The target is a type II toxin-antitoxin system mRNA interferase toxin of the RelE/StbE family, from Acidobacteriota.

Its sequence: MKRIRWAAAAADDLEAIHDYLQKHYPASTKSTIHRLYDAARSLRRMPYRGRTGVTEGTRELVLAPLPYIIVYAVEQDVIHVFRVLHAAQDWQ

The starting nanobody, numbered sequentially along its chain: QVQLQESGGGLVQAGGSLRLSCVASGRTISSDLLVWFRQAPGKERKFVAAIFYDYTFYAESVKGRFTISRDNAKNTVHLQMNSLKPEDTAVYYCHSKDVLTGESYWGKGTQVTVSS

Here is the predicted structure of the unmutated complex.
Amino acid sequence: MKRIRWAAAAADDLEAIHDYLQKHYPASTKSTIHRLYDAARSLRRMPYRGRTGVTEGTRELVLAPLPYIIVYAVEQDVIHVFRVLHAAQDWQ
Amino acid sequence: QVQLQESGGGLVQAGGSLRLSCVASGRTISSDLLVWFRQAPGKERKFVAAIFYDYTFYAESVKGRFTISRDNAKNTVHLQMNSLKPEDTAVYYCHSKDVLTGESYWGKGTQVTVSS
């Protein structure tokens, strides 16, 4: 089972998602963040469930129906999570 | 230089249809997260629809009425808007996001006005 490593940008993304959810959907913030962590952790057992990305070595896991995308790479013993994106949070 | 240019807005009667287009230049958007937002006067900009590869996402208020799509050969994203209502009146903005770098690009917007 591979380890998981979060890039600084991905940690920042999760913080921004938390702040967005706390403002707009406070009752579901904790459960949604938990689901994001669980989805990323699932890559340890299923490292190739995400689609192949444009940049060589990257993959993108889409969490439909939730509009979240996890961008990651599969390295020897590590799942490296680069970004976590929410389609709706890019409000100005 | 990356530019997004929306078109297809206008005045339409309630129940009518419009098709918005957003053409990108300076960047291939086929692997971007592509989003339509809208902003009514005096209100916050709100999510309408998004497309990422074959995945589509819709705000609850537009499900069943709006369809997002893209034409990668023309570097274009579309929003087909059917069964339009006065509450759909807004400036509609095209948004493209590089999912690896997080860089965002915005169009200047196109006005949609739905009369009753």

Every structure here is computed, and every outcome comes from comparing predicted interfaces rather than from measurement.

Our first trial makes four changes to the binder: serine in place of Thr28 and glycine in place of Ser31 in CDR1, leucine in place of Phe52 in CDR2, and arginine in place of Lys97 in CDR3. It ranks worse than the starting design, which remains the running best. Originally, Ser31 rests on target Val54, Phe52 covers target Glu60, Val62 and Ile69, and Lys97 forms a salt bridge with target Asp90. The variant cannot be placed reliably on the target, so we cannot tell which contact suffers.

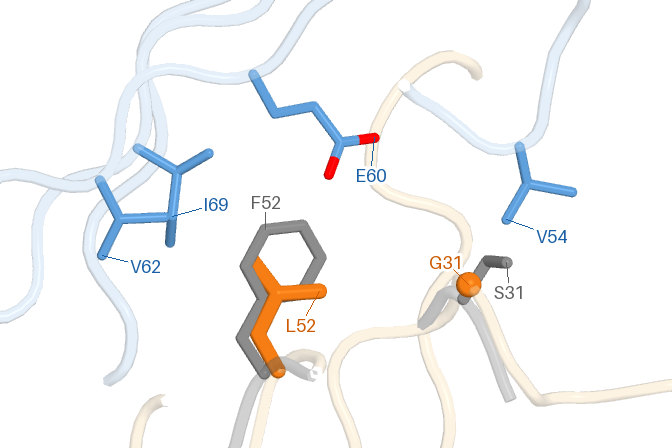
Leucine in place of Phe52 and glycine in place of Ser31, with old side chains gray, new ones orange, and target Val54, Glu60, Val62 and Ile69 blue. Throughout, dashed lines are the polar contacts of just the one model drawn; a bond that most other predictions lack is treated as absent in the text.

Next comes phenylalanine in place of Leu33, in CDR1. This ranks about the same, and we keep leucine. The leucine touches target Ile69 and Ala87, while the ring also reaches target Pro67, Leu85 and His86. There is evidently room for a larger side chain, but touching more of the target brings no clear gain.

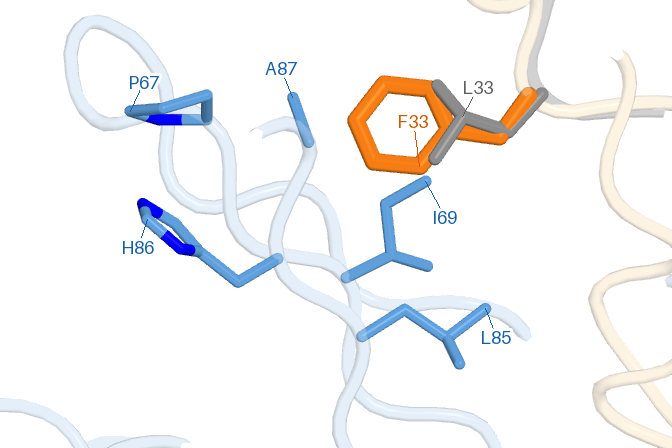
Phenylalanine in place of Leu33, among target Pro67, Ile69, Leu85, His86 and Ala87.

The third trial puts tyrosine in place of Phe52, glutamine in place of Tyr53, tyrosine in place of His95 and arginine in place of Leu100. The result ranks worse. Both new CDR2 residues hydrogen-bond to target Glu60, but CDR3 loosens. Binder position 95 lets go of target Asp90, and where leucine lay against target Thr55 and Phe82, arginine only grazes the surface. The lost packing may outweigh the new bonds.

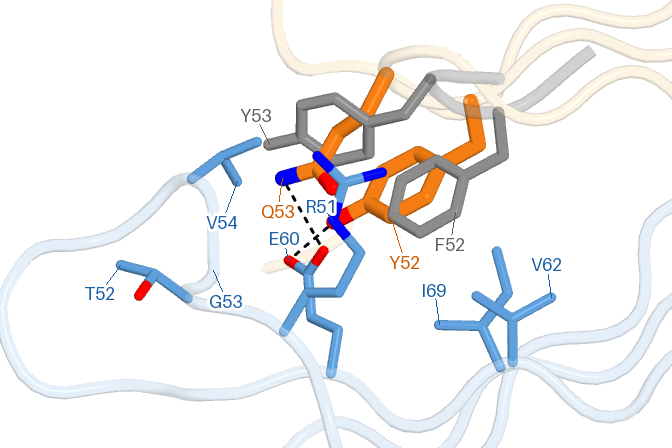
Tyrosine in place of Phe52 and glutamine in place of Tyr53, near target Arg51, Val54, Glu60 and Ile69.

Now take tryptophan in place of both Tyr53 and Tyr55, arginine in place of Lys97 and alanine in place of Leu100. This ranks far worse, with no dependable model of the complex. The two tyrosines had rested on target Arg51 and Val62. Bulkier rings might crowd that patch, and alanine may be too short to reach target Phe82, but these are guesses.

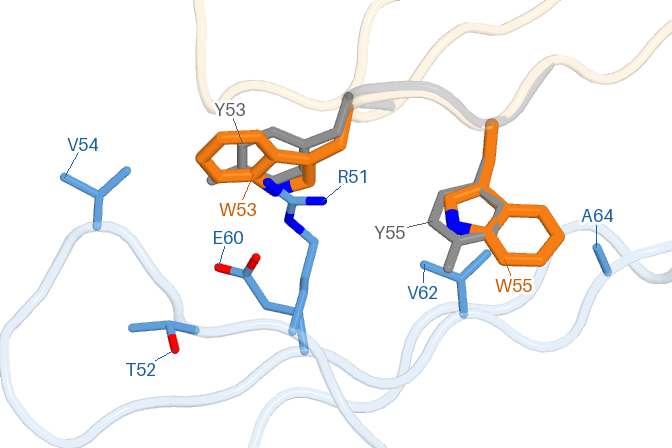
Tryptophan in place of Tyr53 and Tyr55, laid onto the earlier design's pose beside target Arg51, Glu60 and Val62.

With only asparagine in place of Tyr55, in CDR2, the design ranks worse. Asparagine still touches target Val62, although a small polar amide probably covers a valine less well than a ring does. Farther off, binder Lys97 loses its packing against target Asp90.

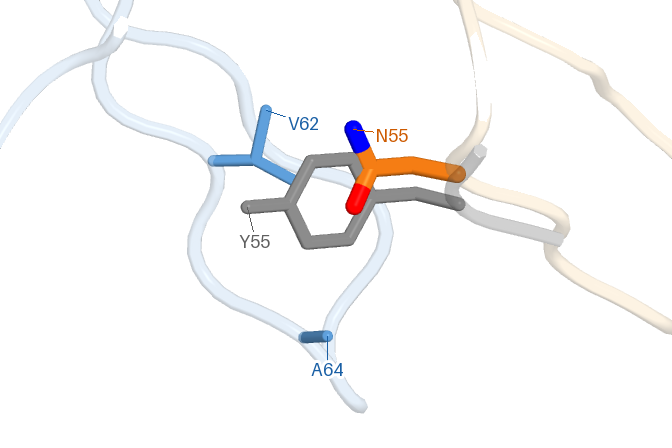
Asparagine in place of Tyr55, beside target Val62 and Ala64.

The sixth trial pairs tyrosine in place of Phe52 with isoleucine in place of Tyr55, and it ranks worse. The new tyrosine hydrogen-bonds to target Glu60 but leaves target Val62, while the isoleucine touches target Arg51 and Val62. Elsewhere, binder Leu33 comes off target Ile69, and binder Val99 off target Val71. Added polar contact seems not to repay the loss of hydrophobic packing.

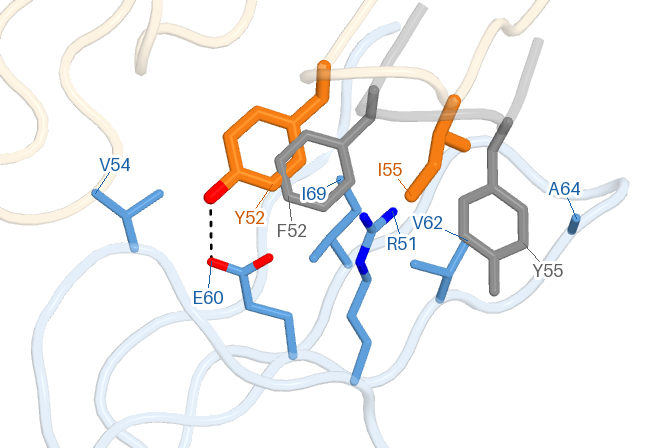
Tyrosine in place of Phe52 and isoleucine in place of Tyr55, with target Arg51, Glu60, Val62 and Ile69.

We move to tyrosine in place of Phe57, isoleucine in place of Val99, threonine in place of Leu100 and proline in place of Ser104. Together they rank far worse, and the binder's position becomes uncertain. In the running best, CDR2's Phe57 lies across target Val62 and the stretch from Ala64 to Pro67, and CDR3's Val99 meets target Val71 and Leu85. A hydroxyl may be unwelcome on such a nonpolar surface, or proline may distort CDR3. This trial cannot separate the possibilities.

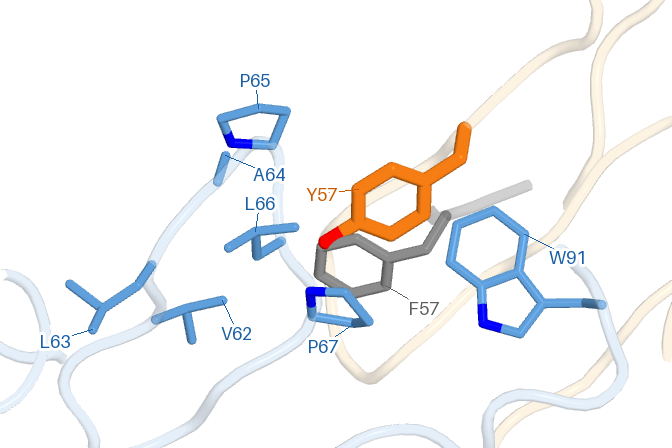
Tyrosine in place of Phe57, with target Val62 through Pro67 and Trp91.

The eighth trial has a single change in CDR2, arginine in place of Tyr53. It ranks better and becomes the running best. The tyrosine leaned on target Arg51, whereas the arginine lies against target Val54 and forms a salt bridge with target Glu60. That pairing apparently outweighs two drawbacks: the new positive charge sits near target Arg51, and binder Lys97 gives up its salt bridge with target Asp90, moving against target Trp91.

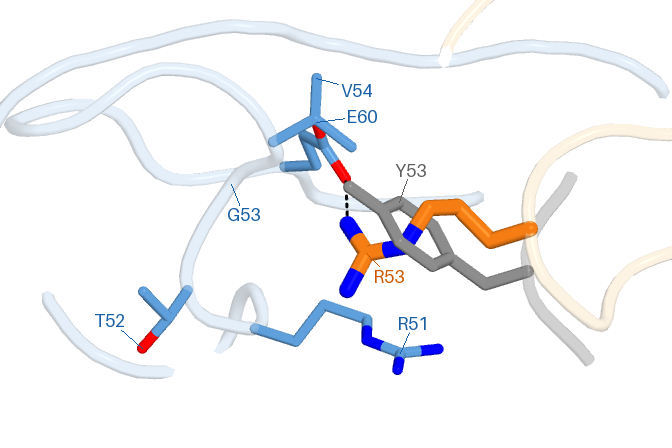
Arginine in place of Tyr53, near target Arg51, Val54 and Glu60.

On that background we put tyrosine in place of Phe57 and glutamate in place of Lys97. The pair ranks far worse and yields no trustworthy pose. Glutamate reverses the charge of a residue that touched target Trp91, next to the target's acidic Asp90, so repulsion is plausible. But tyrosine at binder position 57 has now appeared in two large setbacks and could equally be responsible.

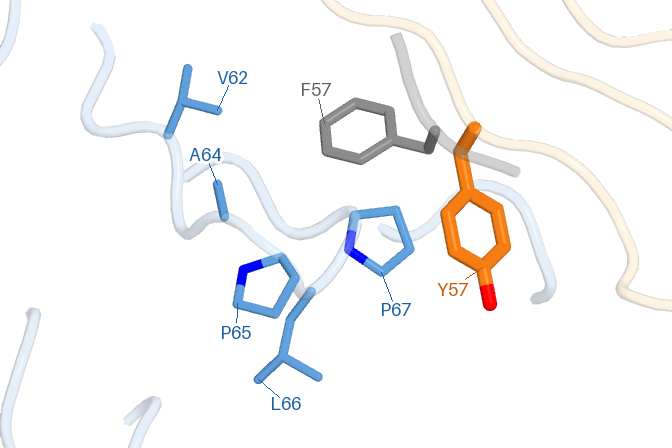
Tyrosine in place of Phe57, beside target Val62 and Ala64 through Pro67.

The tenth trial works within CDR3, with arginine in place of Lys97 and asparagine in place of Gly102. This design ranks better, and both changes carry forward. Binder position 97 shifts its packing from target Trp91 to Gln89. The asparagine settles against target Arg83, which glycine, having no side chain, hardly reached. Binder Tyr55 also picks up target Ala64. Polar side chains seem to suit this polar end of the target, though we cannot divide the credit.

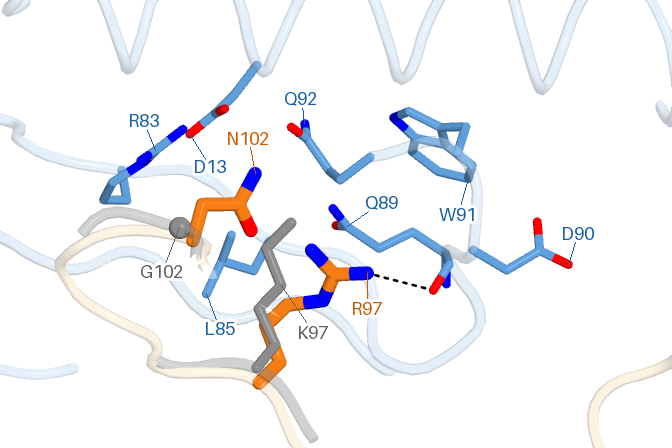
Arginine in place of Lys97 and asparagine in place of Gly102, with target Arg83 and Gln89 through Gln92.

Now consider glycine in place of Ser31, tyrosine in place of Arg53, lysine in place of Arg97 and glycine in place of Asn102. This ranks far worse, and no reliable complex emerges. Gone are the binder arginine that paired with target Glu60 and the side chains that met target Gln89 and Arg83. Notice that this is simply the starting sequence with glycine at 31. In that setting, the serine's contact with target Val54, or its restraint on the loop, seems to matter.

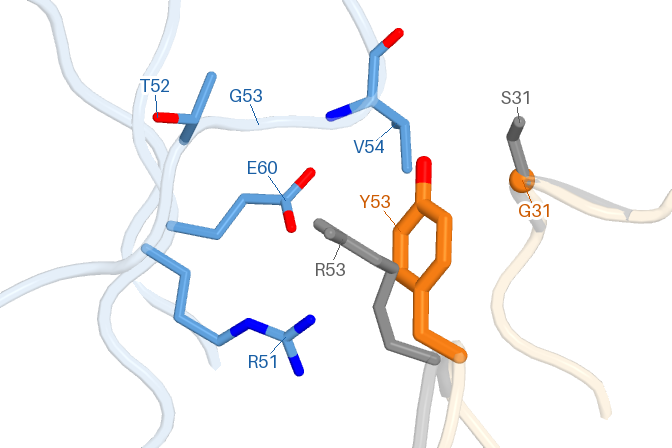
Tyrosine in place of Arg53 and glycine in place of Ser31, laid onto the earlier design's pose near target Arg51, Val54 and Glu60.

The twelfth trial puts isoleucine in place of Arg53 and glutamate in place of Asp54, neighbours in CDR2. It ranks better, giving us a new running best. Two salt bridges disappear, from binder Arg53 to target Glu60 and from binder Asp54 to target Arg51, and the new glutamate only brushes that arginine. In return, isoleucine nestles against target Arg51 and Val54 without bringing a like charge. That relief may help, but the contacts do not fully explain the gain.

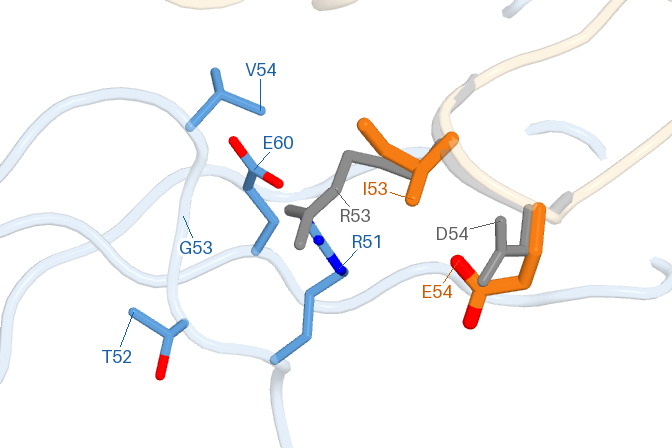
Isoleucine in place of Arg53 and glutamate in place of Asp54, beside target Arg51, Val54 and Glu60.

Histidine in place of Phe52, on its own, ranks worse. The histidine hydrogen-bonds to target Glu60 and still touches target Ile69, but it no longer reaches target Val62, and binder Tyr55 slips off target Ala64. In this background, the larger nonpolar ring appears to be worth more than the hydrogen bond.

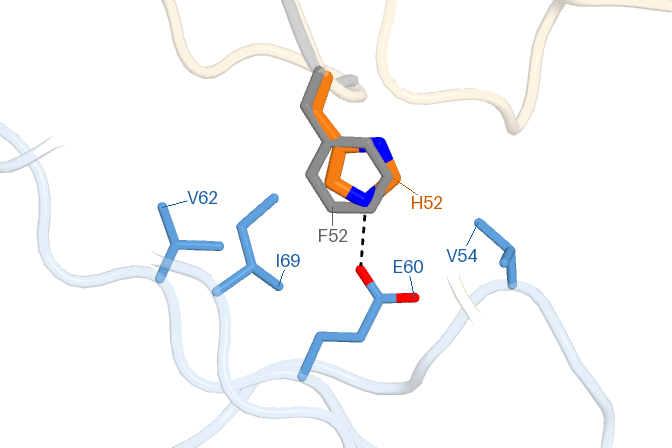
Histidine in place of Phe52, among target Val54, Glu60, Val62 and Ile69.

Then we have tyrosine in place of Phe52 together with arginine in place of Ile53, a combination that ranks worse. Both new side chains engage target Glu60, and binder Glu54 forms a salt bridge with target Arg51. However, like charges are neighbours again, and three packing contacts go: binder position 52 with target Val62, binder Tyr55 with target Ala64, and binder Arg97 with target Gln89. The extra polar bonds may come at the expense of the wider fit.

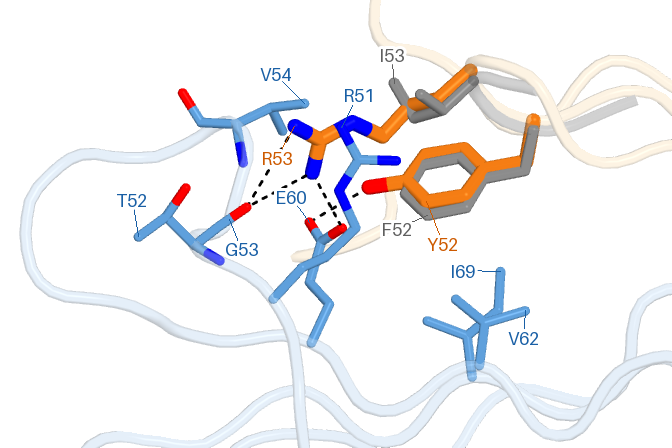
Arginine in place of Ile53 and tyrosine in place of Phe52, with target Arg51, Glu60, Val62 and Ile69.

The fifteenth trial brings tryptophan in place of Leu33 and isoleucine in place of Arg97. It ranks far worse, leaving the binding arrangement unresolved. In the running best, binder Arg97 hydrogen-bonds to the backbone of target Gln89 and Trp91, which an isoleucine side chain cannot do. Tryptophan may also be too large for the space by target Ile69 and Ala87, even though phenylalanine fits there.

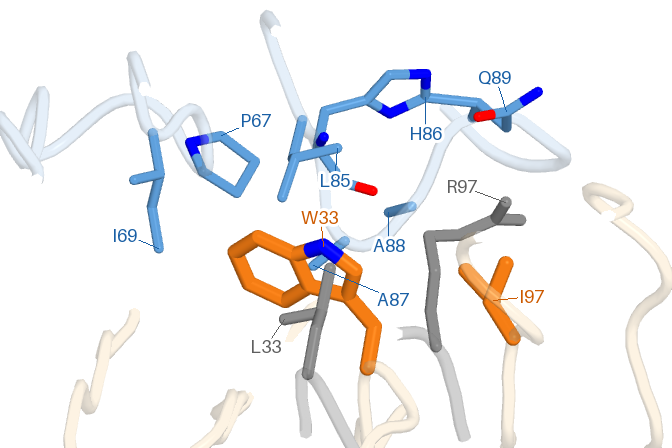
Tryptophan in place of Leu33 and isoleucine in place of Arg97, near target Ile69, Ala87 and Gln89.

Next are serine in place of Thr28, glycine in place of Ser31, histidine in place of Phe52 and tyrosine in place of Ile53. The set ranks better, and all four join the running best. The tyrosine keeps isoleucine's packing on target Arg51 and Val54, and adds hydrogen bonds to target Glu60 and the backbone of target Val54. The histidine bonds to the same glutamate. Around them, binder Glu54 pairs with target Arg51, binder Phe57 takes over target Ala87 from framework Phe47, and binder Leu100 reaches target Thr58. The two new CDR1 residues make little or no contact.

Remember that this histidine ranks worse alone, and that this glycine appears harmful in the starting sequence. Their effects evidently depend on their surroundings. Perhaps the smaller histidine lets the neighbouring tyrosine reach the target's glutamate, but no variant tests that pair by itself.

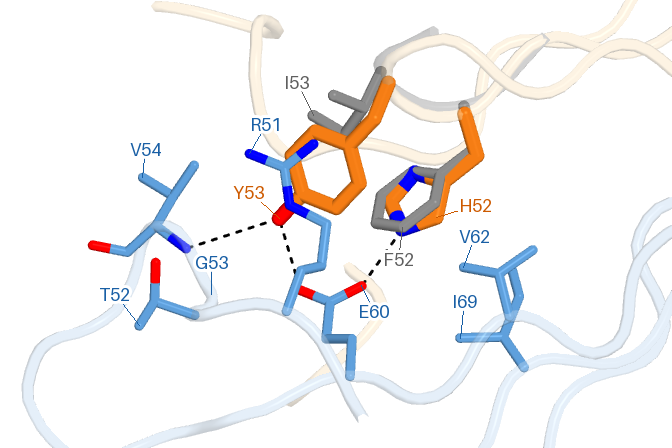
Tyrosine in place of Ile53 and histidine in place of Phe52, with target Arg51, Val54, Glu60 and Ile69.

With histidine in place of Leu33 and glutamate in place of Leu100, the design ranks far worse and has no convincing pose. The CDR1 leucine had covered target Ile69 and Ala87, and the CDR3 leucine target Thr55, Thr58 and Phe82. Burying polar or charged groups against largely nonpolar surfaces is usually costly, and that could apply to either change.

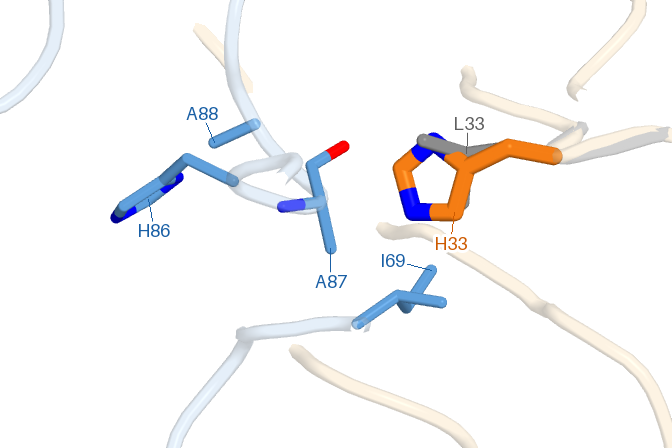
Histidine in place of Leu33, laid onto the earlier design's pose beside target Ile69, His86, Ala87 and Ala88.

The eighteenth trial puts methionine in place of both Tyr53 and Phe57, and the outcome is a design that ranks far worse. Binder Met53 still touches target Arg51 and Val54 but makes none of tyrosine's hydrogen bonds. Binder Met57 holds target Pro67 and Ala87 while losing Ala64 and Leu66. Binder Arg97 also loses contacts with target Gln89 and Trp91. Flexible chains seem to be poor substitutes for this pair of flat rings.

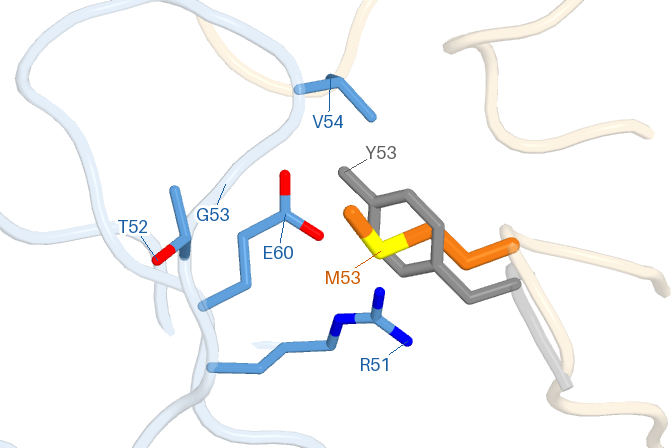
Methionine in place of Tyr53, near target Arg51, Val54 and Glu60.

Now we put leucine in place of His52 and glycine in place of Asn102. This ranks far worse. Leucine keeps the contact with target Ile69 but cannot hydrogen-bond to target Glu60, and glycine scarcely meets target Arg83. Binder Arg97 loses its packing on target Gln89 and its bond to target Trp91, ending up near the like charge of target Arg83. Both loops are disturbed, so either change may contribute.

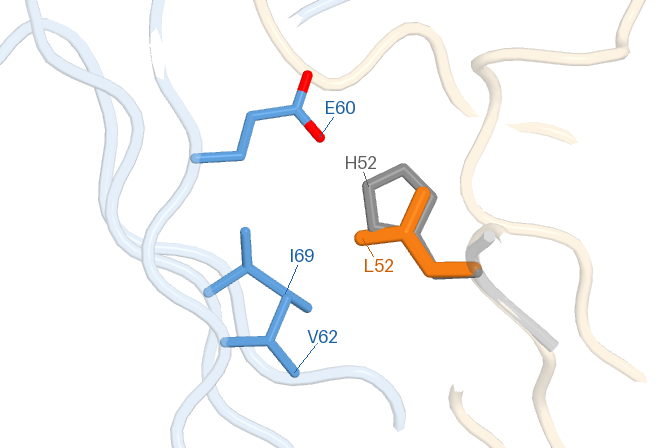
Leucine in place of His52, beside target Glu60, Val62 and Ile69.

The best design overall is therefore the one from the sixteenth trial. It has serine in place of Thr28, glycine in place of Ser31, histidine in place of Phe52, glutamate in place of Asp54, arginine in place of Lys97 and asparagine in place of Gly102, while position 53 has come back to tyrosine. It ranks far better than the start, and its interface is predicted with confidence.

Its sequence: QVQLQESGGGLVQAGGSLRLSCVASGRSISGDLLVWFRQAPGKERKFVAAIHYEYTFYAESVKGRFTISRDNAKNTVHLQMNSLKPEDTAVYYCHSRDVLTNESYWGKGTQVTVSS

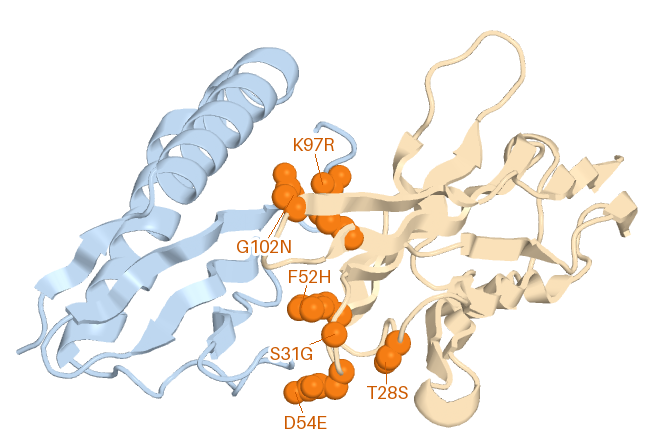
The whole final complex, with the target pale blue, the binder pale orange and the side chains that differ from the start as orange spheres.

So what does this target want from a binder? The predictions favor hydrophobic cover for its nonpolar patches: binder Leu33 on target Ile69 and Ala87, binder Val99 on target Val71 and Leu85, and binder Leu100 by target Phe82. They favor the binder's aromatic Tyr55 and Phe57 along the target's stretch from Val62 to Pro67. The framework's Phe37, Phe47 and Trp106 add packing around target Ala88 and Asp90, though no trial varies them.

Around that core, the predictions favor polar side chains that pack as well as bond. In CDR2, that means His52 and Tyr53 together at target Glu60, with the binder's acidic residue 54 facing target Arg51. In CDR3, it means Arg97 reaching the backbone of the target's tail, and Asn102 resting on target Arg83.

They disfavor designs that make the binder's leucines polar, replace its rings at 55 and 57, or put an acidic or nonpolar residue at 97, though most of that evidence comes from combined changes. And they repeatedly disfavor gaining a hydrogen bond to target Glu60 when the surrounding packing is lost with little to replace it.